Biochemist: The target is a DUF1054 family protein from Facklamia: MNFDATAFAVFEQDTLATRMEAIQSRIQPVFYHYGDMIAHLIEKELGVEQVPVHVAKHLRRTTNPPESTWVGIGGNQRGYKRFPHFQIGINPEYVFIMLALIDNPDYEKEIAQAWQKKVDQWQQLPADYAVIADHTQLAYQPVSAVDWTNVFERMEHVKKAEFMVGRIVKKGDTVLSDERQLEQWLVETVNQLLPWYQEACAFH

The starting minibinder is: SREEAEEVLEEAEREIDELERILASTDPEDLDPDALFRFLNRLHERASPAAADDDALYRIFRALARRMRRLYERLWRIWKAQQQ

In silico complex, binder last:
């Protein structure tokens, strides 16, 4: 299971129907595979059971093909968006693995307040980590450019503020085509962020 | 209803059983992995919501999901072999 050039080629399909068919056959199987692997990693490391896996279905689209797609790991049996969760995603430029608080998450204010008290620890994230403030956009910010105090103030005070933190790998990198490197990259990123995921989940 | 959810999960199990048999007995060159990936995706999409409201049914669904993961892995190897 990998994200080689054939995975990125799905975004060359110009219609909703042809792109969704390509996503379903080439990308979603990879999402189920690694999503389940990460779900079991979380279960093992945190001593929890039945961590859900939710693949984005894009069901509300009627005309425009999706410009990105992802799998959510976490939340509950019905959904993930109101809960802290991990995402593996792909767009035309990169694959990402992120801890996410998106789309009107529950307890975002309380989580932001807790993380605000630990900004010095957030500043210690490795240099190859990035933040995404809008899960629908390609833009990301390297952690060296992040003002963590301002990010967590925004999360505390702006309703629907989004926050994603993790790593990206650009199209064509051998990490994406080598299954062992891809697995290691996913596991390392999740393990790095797992304490923050656990703290955020404690509010639920 | 719970009865309807149970029927969905039982049908999903039968479909998984049948796909496992097909993969064990069919020449890989005669398979269409892309169609079978989409079949598994739709099965997952039907079964997951059916089990969402009942913890016991969700455990059954999680067991089916693990079997589907193994089928994804087997179909991936077939797909890769066909690209050569």
């Amino acid at each position: 299971m990998n994200f080689d050039a054939t995975a990125f080629a799905v975004f060359e399909q110009d219609t909703l129907a042809t792109r969704m068919e390509a996503i379903q056959s080439r990308i979603q199987p990879v999402f189920y595979h690694y999503g389940d692997m990460i779900a079991h990693l979380i279960e093992k490391e945190l001593g929890v059971e039945q961590v859900p896996v939710h693949v984005a279905k894009h069901l509300r689209r009627t005309t425009n093909p999706p410009e990105s797609t992802w799998v959510g790991i976490g939340g509950n049996q019905r959904g993930y968006k109101r809960f802290p969760h991990f995402q593996i995603g792909i767009n035309p430029e990169y694959v990402f693995i992120m801890l996410a608080l998106i789309d009107n998450p529950d307890y975002e204010k309380e989580i932001a307040q807790a993380w605000q008290k630990k900004v010095d620890q957030w500043q210690q994230l490795p240099a190859d980590y990035a933040v995404i403030a809008d899960h629908t956009q390609l833009a990301y910010q390297p952690v060296s450019a992040v003002d963590w105090t301002n990010v967590f103030e925004r999360m505390e005070h702006v309703k629907k503020a989004e926050f994603m933190v993790g790593r990206i790998v650009k199209k064509g990198d051998t990490v994406l085509s080598d299954e062992r490197q891809l697995e290691q990259w996913l596991v390392e990123t999740v393990n790095q962020l797992l304490p923050w995921y656990q703290e955020a989940c404690a509010f639920h | 209803s719970r009865e309807e959810a149970e029927e969905v999960l039982e049908e999903a199990e039968r479909e998984i059983d049948e796909l496992e048999r097909i993969l064990a007995s069919t020449d890989p060159e005669d398979l269409d992995p892309d169609a079978l990936f989409r079949f598994l995706n739709r099965l997952h999409e039907r079964a997951s919501p059916a089990a969402a409201d009942d913890d016991a049914l969700y455990r059954i669904f999680r067991a089916l999901a693990r079997r589907m993961r193994r089928l994804y892995e087997r179909l991936w190897r077939i797909w890769k072999a066909q690209q050569q």

Structural biologist: All structures and binding effects here are computed, and would need confirming by experiment.

Biochemist: With tyrosine in place of Phe39, is the binder tighter or looser?

Structural biologist: Much tighter, by prediction, so this becomes the template for further mutations. Neither ring, on helix 2, keeps contact with the target, so the cause is unclear. Elsewhere, the binder gains bonds to target Arg26 and Asp36 and loses bonds to Gln77 and Arg78.

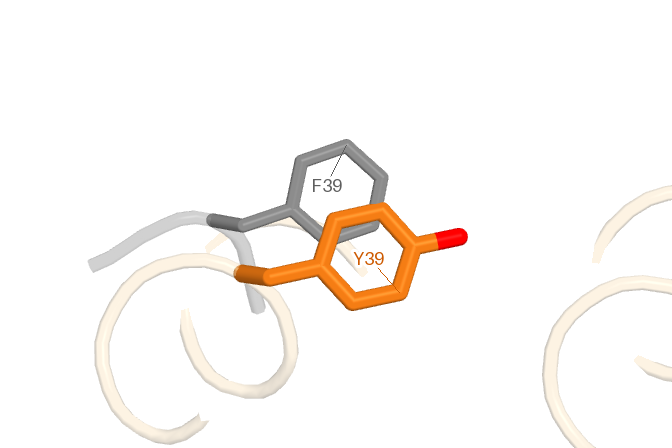
Tyrosine (orange) in place of Phe39 (gray), with no target residue (otherwise blue) near enough to draw. Each close-up shows one of several predicted models, with close polar atoms joined by dashes; the description keeps to bonds found in a majority of the models.

Biochemist: Valine in place of His44 and glutamine in place of Arg69: gain, loss, or wash?

Structural biologist: A large predicted loss. The histidine on helix 2 hydrogen-bonds to target Asp36, and the arginine on helix 3 to the backbone of target His33. The variant sits differently, with valine against target Pro142 and Ala145 and glutamine bonding to Gln141. Either mutation could be responsible.

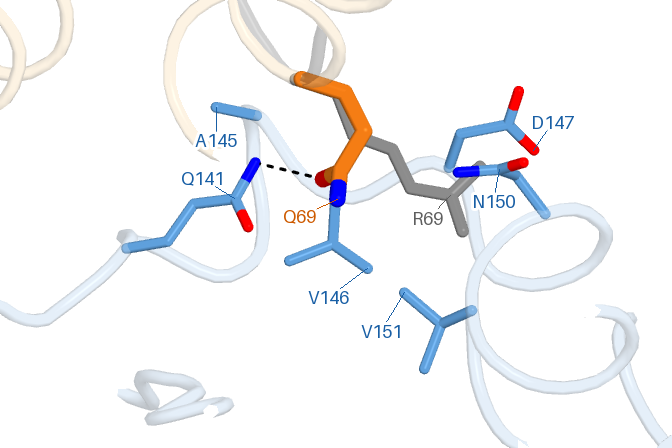
Glutamine in place of Arg69 near target Gln141 and Ala145, with the old binder overlaid on the new pose.

Biochemist: Would tryptophan in place of Arg62, with lysine in place of Arg69, help or hurt?

Structural biologist: Hurt badly, in the prediction. Binder Arg62, on helix 3, forms salt bridges with target Asp36 and Glu43, whereas uncharged tryptophan just rests against Asp36. The lysine touches target His33 but lacks the backbone hydrogen bond.

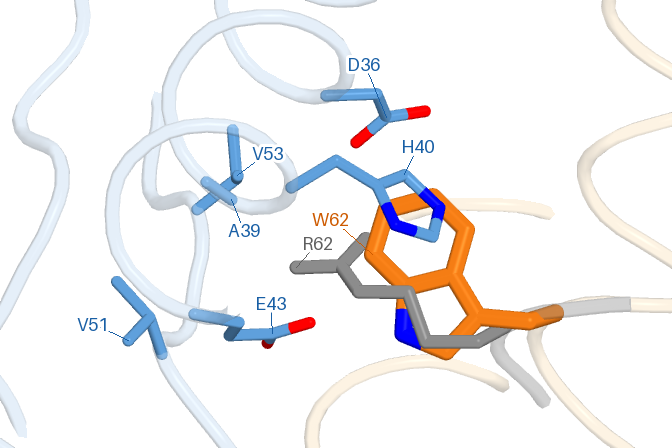
Tryptophan in place of Arg62, near target Asp36, Glu43 and Val51.

Biochemist: What affinity change is expected from valine in place of Glu73?

Structural biologist: A predicted increase, making this the template. The glutamate on helix 3 lies against target His33, while valine only grazes it and Met1. Shedding a charge that has no salt bridge may help, as may the binder's restored bonds to target Gln77 and Arg78.

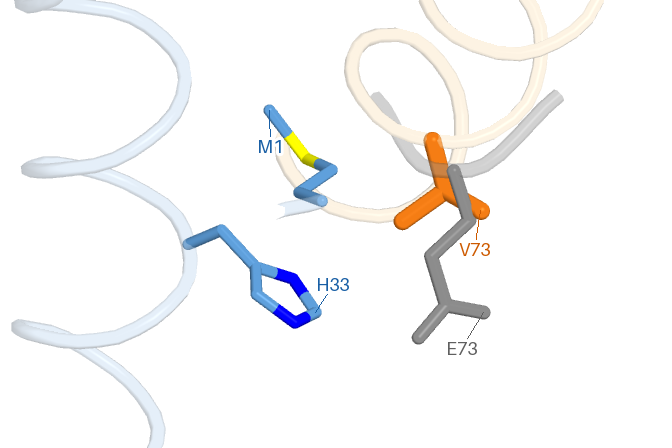
Valine in place of Glu73, beside target Met1 and His33.

Biochemist: Is the variant with phenylalanine in place of Tyr72 tighter or looser than the template?

Structural biologist: Looser, as modelled. Both rings, on helix 3, meet target Pro29 and Tyr32, but only tyrosine reaches Met1, so its hydroxyl may complete the fit.

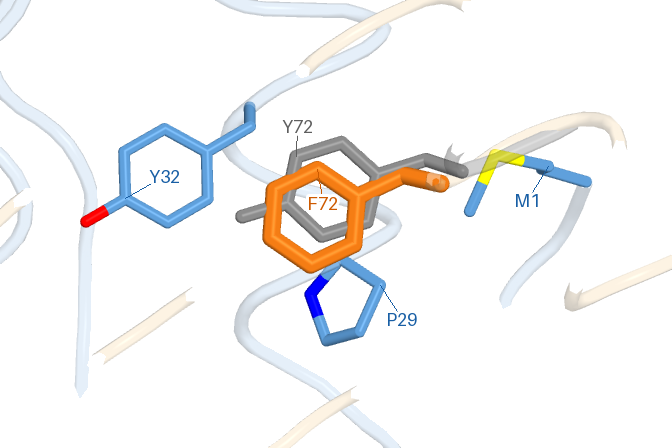
Phenylalanine in place of Tyr72, with target Met1, Pro29 and Tyr32.

Biochemist: Histidine in place of Asp34, plus glutamate in place of Arg62: gain, loss, or wash?

Structural biologist: A heavy computed loss. In the template, the aspartate on helix 2 pairs with target Arg26, and the arginine with target Asp36 and Glu43. Those acids would plausibly repel glutamate, but the variant cannot be placed reliably, and the two effects cannot be separated.

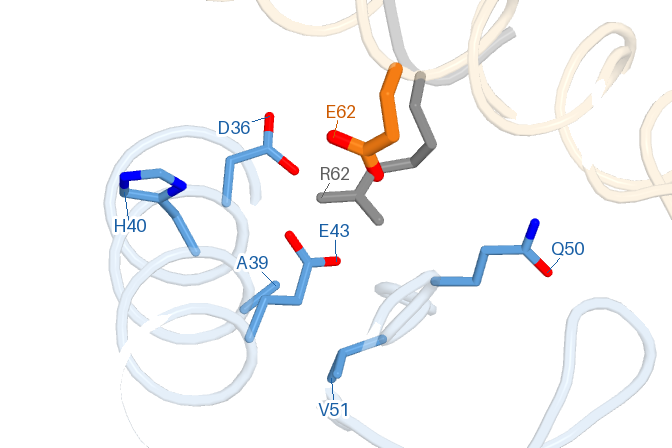
Glutamate in place of Arg62, with target Asp36 and Glu43.

Biochemist: Would tyrosine in place of Arg59 help or hurt?

Structural biologist: It is predicted to hurt greatly. This helix 3 arginine hydrogen-bonds to target Gln50, while tyrosine merely leans on it. The rigid ring may be unable to aim its polar group as flexible arginine can.

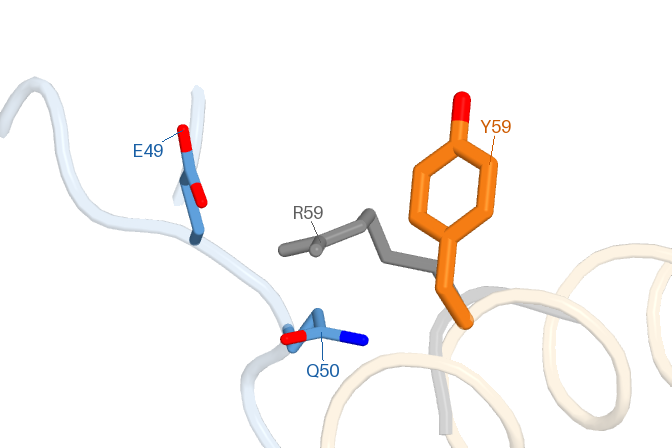
Tyrosine in place of Arg59, near target Glu49 and Gln50.

Biochemist: How should affinity change with proline in place of Asp34 and asparagine in place of Asp55?

Structural biologist: An increase is expected, and both join the template. Proline gives up the salt bridge to target Arg26 and only brushes Ser25. Asparagine, on helix 3, keeps the hydrogen bond to target Gln77 and adds one from its backbone to target Gln50. That bond may help, or proline may stiffen helix 2, but neither mutation appears alone.

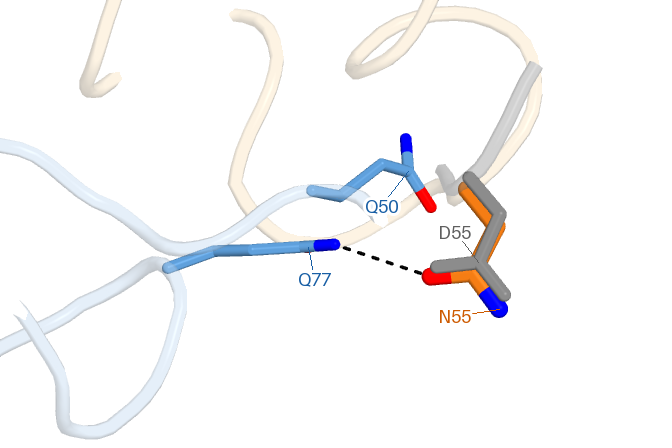
Asparagine in place of Asp55, with target Gln50 and Gln77.

Biochemist: Tighter or looser with leucine in place of Ile22?

Structural biologist: Neither; predicted affinity about matches the template, which stays. These similar hydrophobic residues on helix 1 make no lasting target contact.

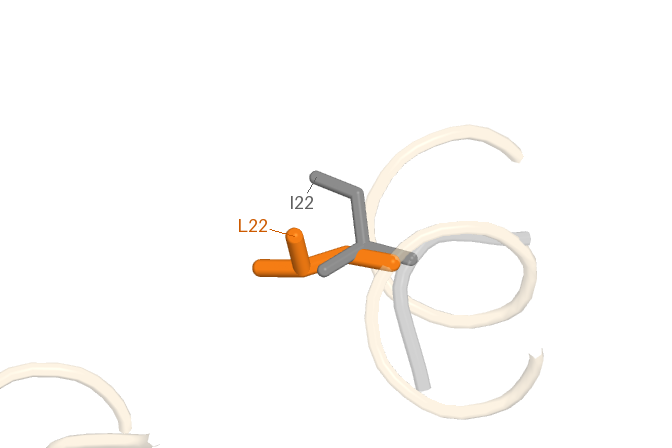
Leucine in place of Ile22, with no target residue close enough to show.

Biochemist: Isoleucine in place of Arg38: gain, loss, or wash?

Structural biologist: A computed wash, so arginine stays. Isoleucine keeps this helix 2 position against target Gln24 and Ser25 but drops the salt bridge to Glu21, suggesting that the bridge adds little.

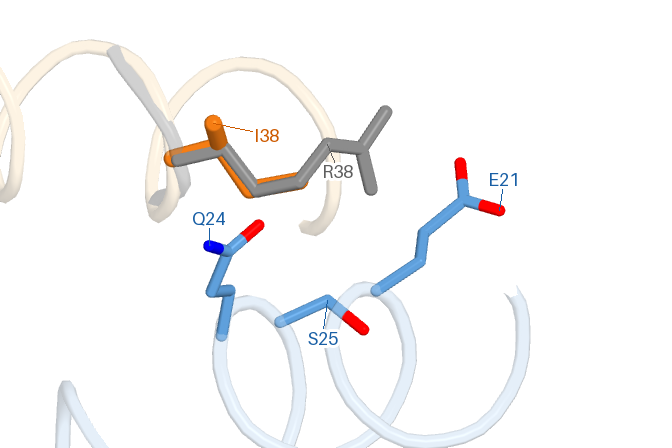
Isoleucine in place of Arg38, beside target Glu21, Gln24 and Ser25.

Biochemist: Would asparagine in place of Ala5 and glutamine in place of Ser48 help or hurt?

Structural biologist: Neither, really, by prediction, and the template is unchanged. Position 5, on helix 1, has no stable target contact either way. On helix 2, the longer glutamine makes a new hydrogen bond to the backbone of target Val53, perhaps offset by binder Arg62 losing its bridge to target Asp36.

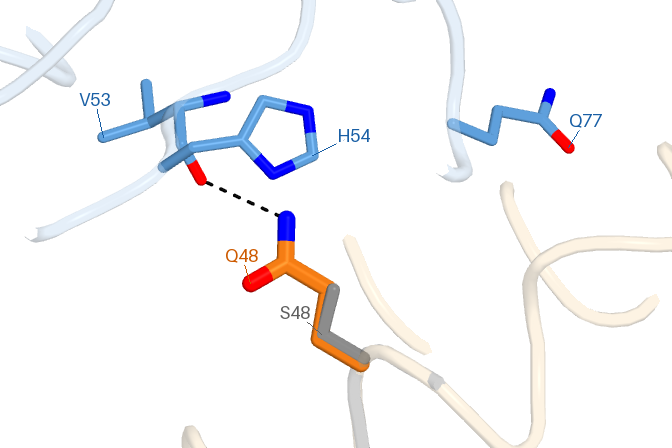
Glutamine in place of Ser48, near target Val53, His54 and Gln77.

Biochemist: What is the expected affinity change for alanine in place of Arg69?

Structural biologist: A large predicted decrease. Arginine hydrogen-bonds to the backbone and side chain of target His33, pairs with Asp36 and lies against Met37. Alanine only touches Asp36, and losing that polar network probably explains the drop.

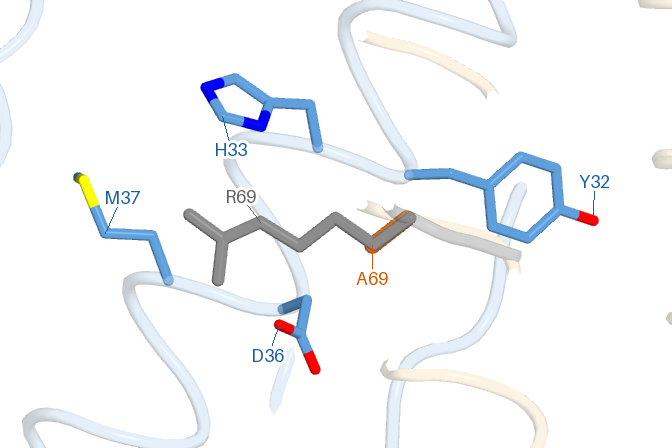
Alanine in place of Arg69, with target His33, Asp36 and Met37.

Biochemist: Is binding tighter or looser with lysine in place of Asn41?

Structural biologist: Far looser, as computed. This helix 2 asparagine hydrogen-bonds to target Gln28 and the Gln24 backbone. The variant has no dependable placement, but a long, charged chain probably fits poorly where a short amide can both donate and accept hydrogen bonds.

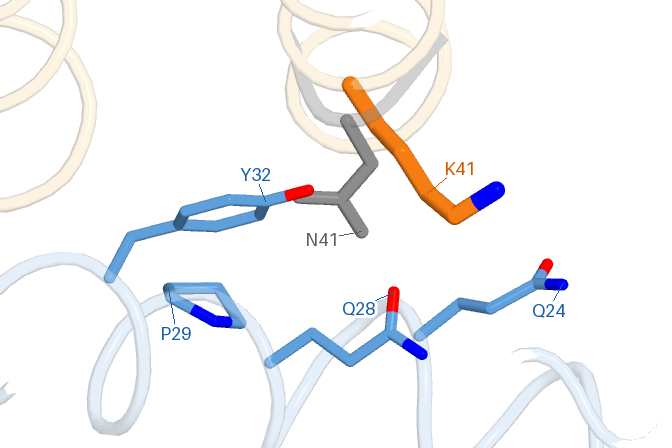
Lysine in place of Asn41, with target Gln24, Gln28 and Tyr32.

Biochemist: A quick check on leucine in place of Phe37: gain, loss, or wash?

Structural biologist: A large modelled loss. Both residues, on helix 2, contact target Ser25 and Pro29, so the local partners don't explain it. The broader ring may seat the binder better, since with leucine, bonds to target His33 and Asp36 disappear elsewhere.

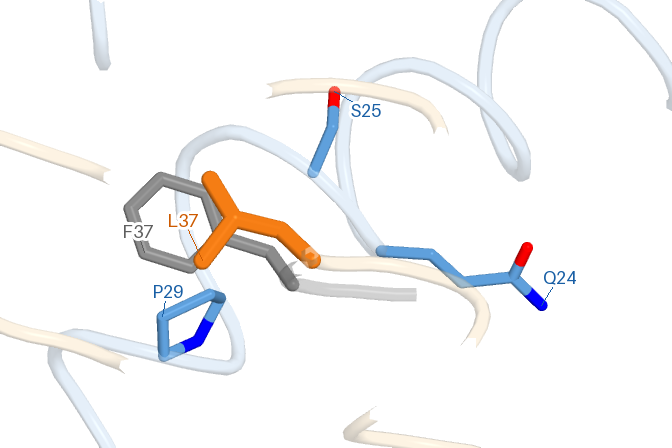
Leucine in place of Phe37, beside target Ser25 and Pro29.

Biochemist: Would phenylalanine in place of Tyr58, with isoleucine in place of Trp76, help or hurt?

Structural biologist: Hurt severely, the prediction says. Along helix 3, the tyrosine rests on target Gln50 and Gln77, and the tryptophan covers target Met1, Arg26 and Val30. Losing either the hydroxyl or the large ring could matter, but the variant's position is too uncertain to tell.

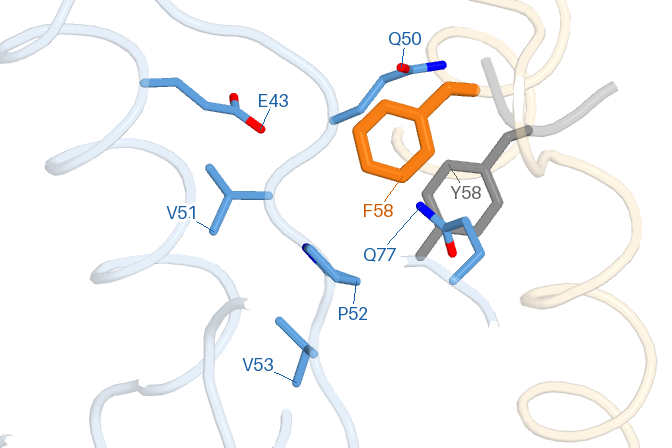
Phenylalanine in place of Tyr58, near target Gln50 and Gln77.

Biochemist: What happens to expected affinity with lysine in place of Arg69 on its own?

Structural biologist: A steep decrease is predicted, with no trustworthy bound arrangement. Charge alone seems insufficient: arginine's branched tip can engage target His33 and Asp36 together, which lysine's single amine may not manage.

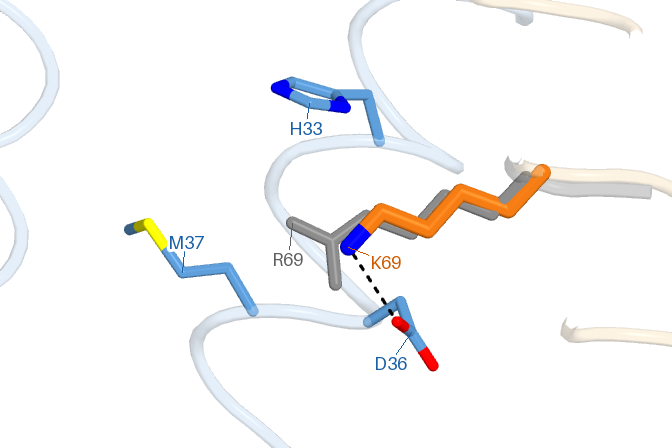
Lysine in place of Arg69, with target His33, Asp36 and Met37.

Biochemist: Which design comes out best?

Structural biologist: The template carrying Pro34, Tyr39, Asn55 and Val73, predicted to bind far better than the start: SREEAEEVLEEAEREIDELERILASTDPEDLDPPALFRYLNRLHERASPAAADDNALYRIFRALARRMRRLYVRLWRIWKAQQQ

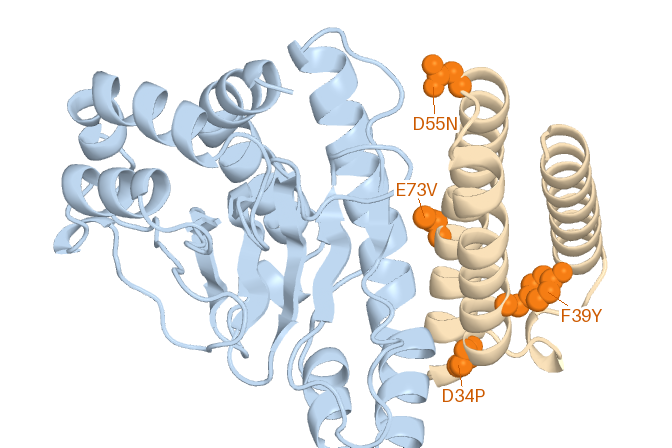
The final complex, with the target pale blue, the binder pale orange and the mutated side chains as orange spheres.

Biochemist: So what does this target want from a binder?

Structural biologist: The predictions favor an interface built on binder helices 2 and 3. Its polar anchors are arginine at 69 for target His33 and Asp36, arginine at 59 for target Gln50, and asparagine at 41 for target Gln24 and Gln28. Around target Pro29, they favor phenylalanine at 37 and tyrosine at 72. Binder Arg62, Tyr58 and Trp76 also look worth keeping, though that evidence comes from paired mutations.

Beyond those anchors, they favor binder Tyr39, Val73, and Pro34 together with Asn55, while position 38 tolerates isoleucine. Avoid shrinking the interface rings, facing the target's acidic patch with another acid, or assuming lysine can stand in for arginine.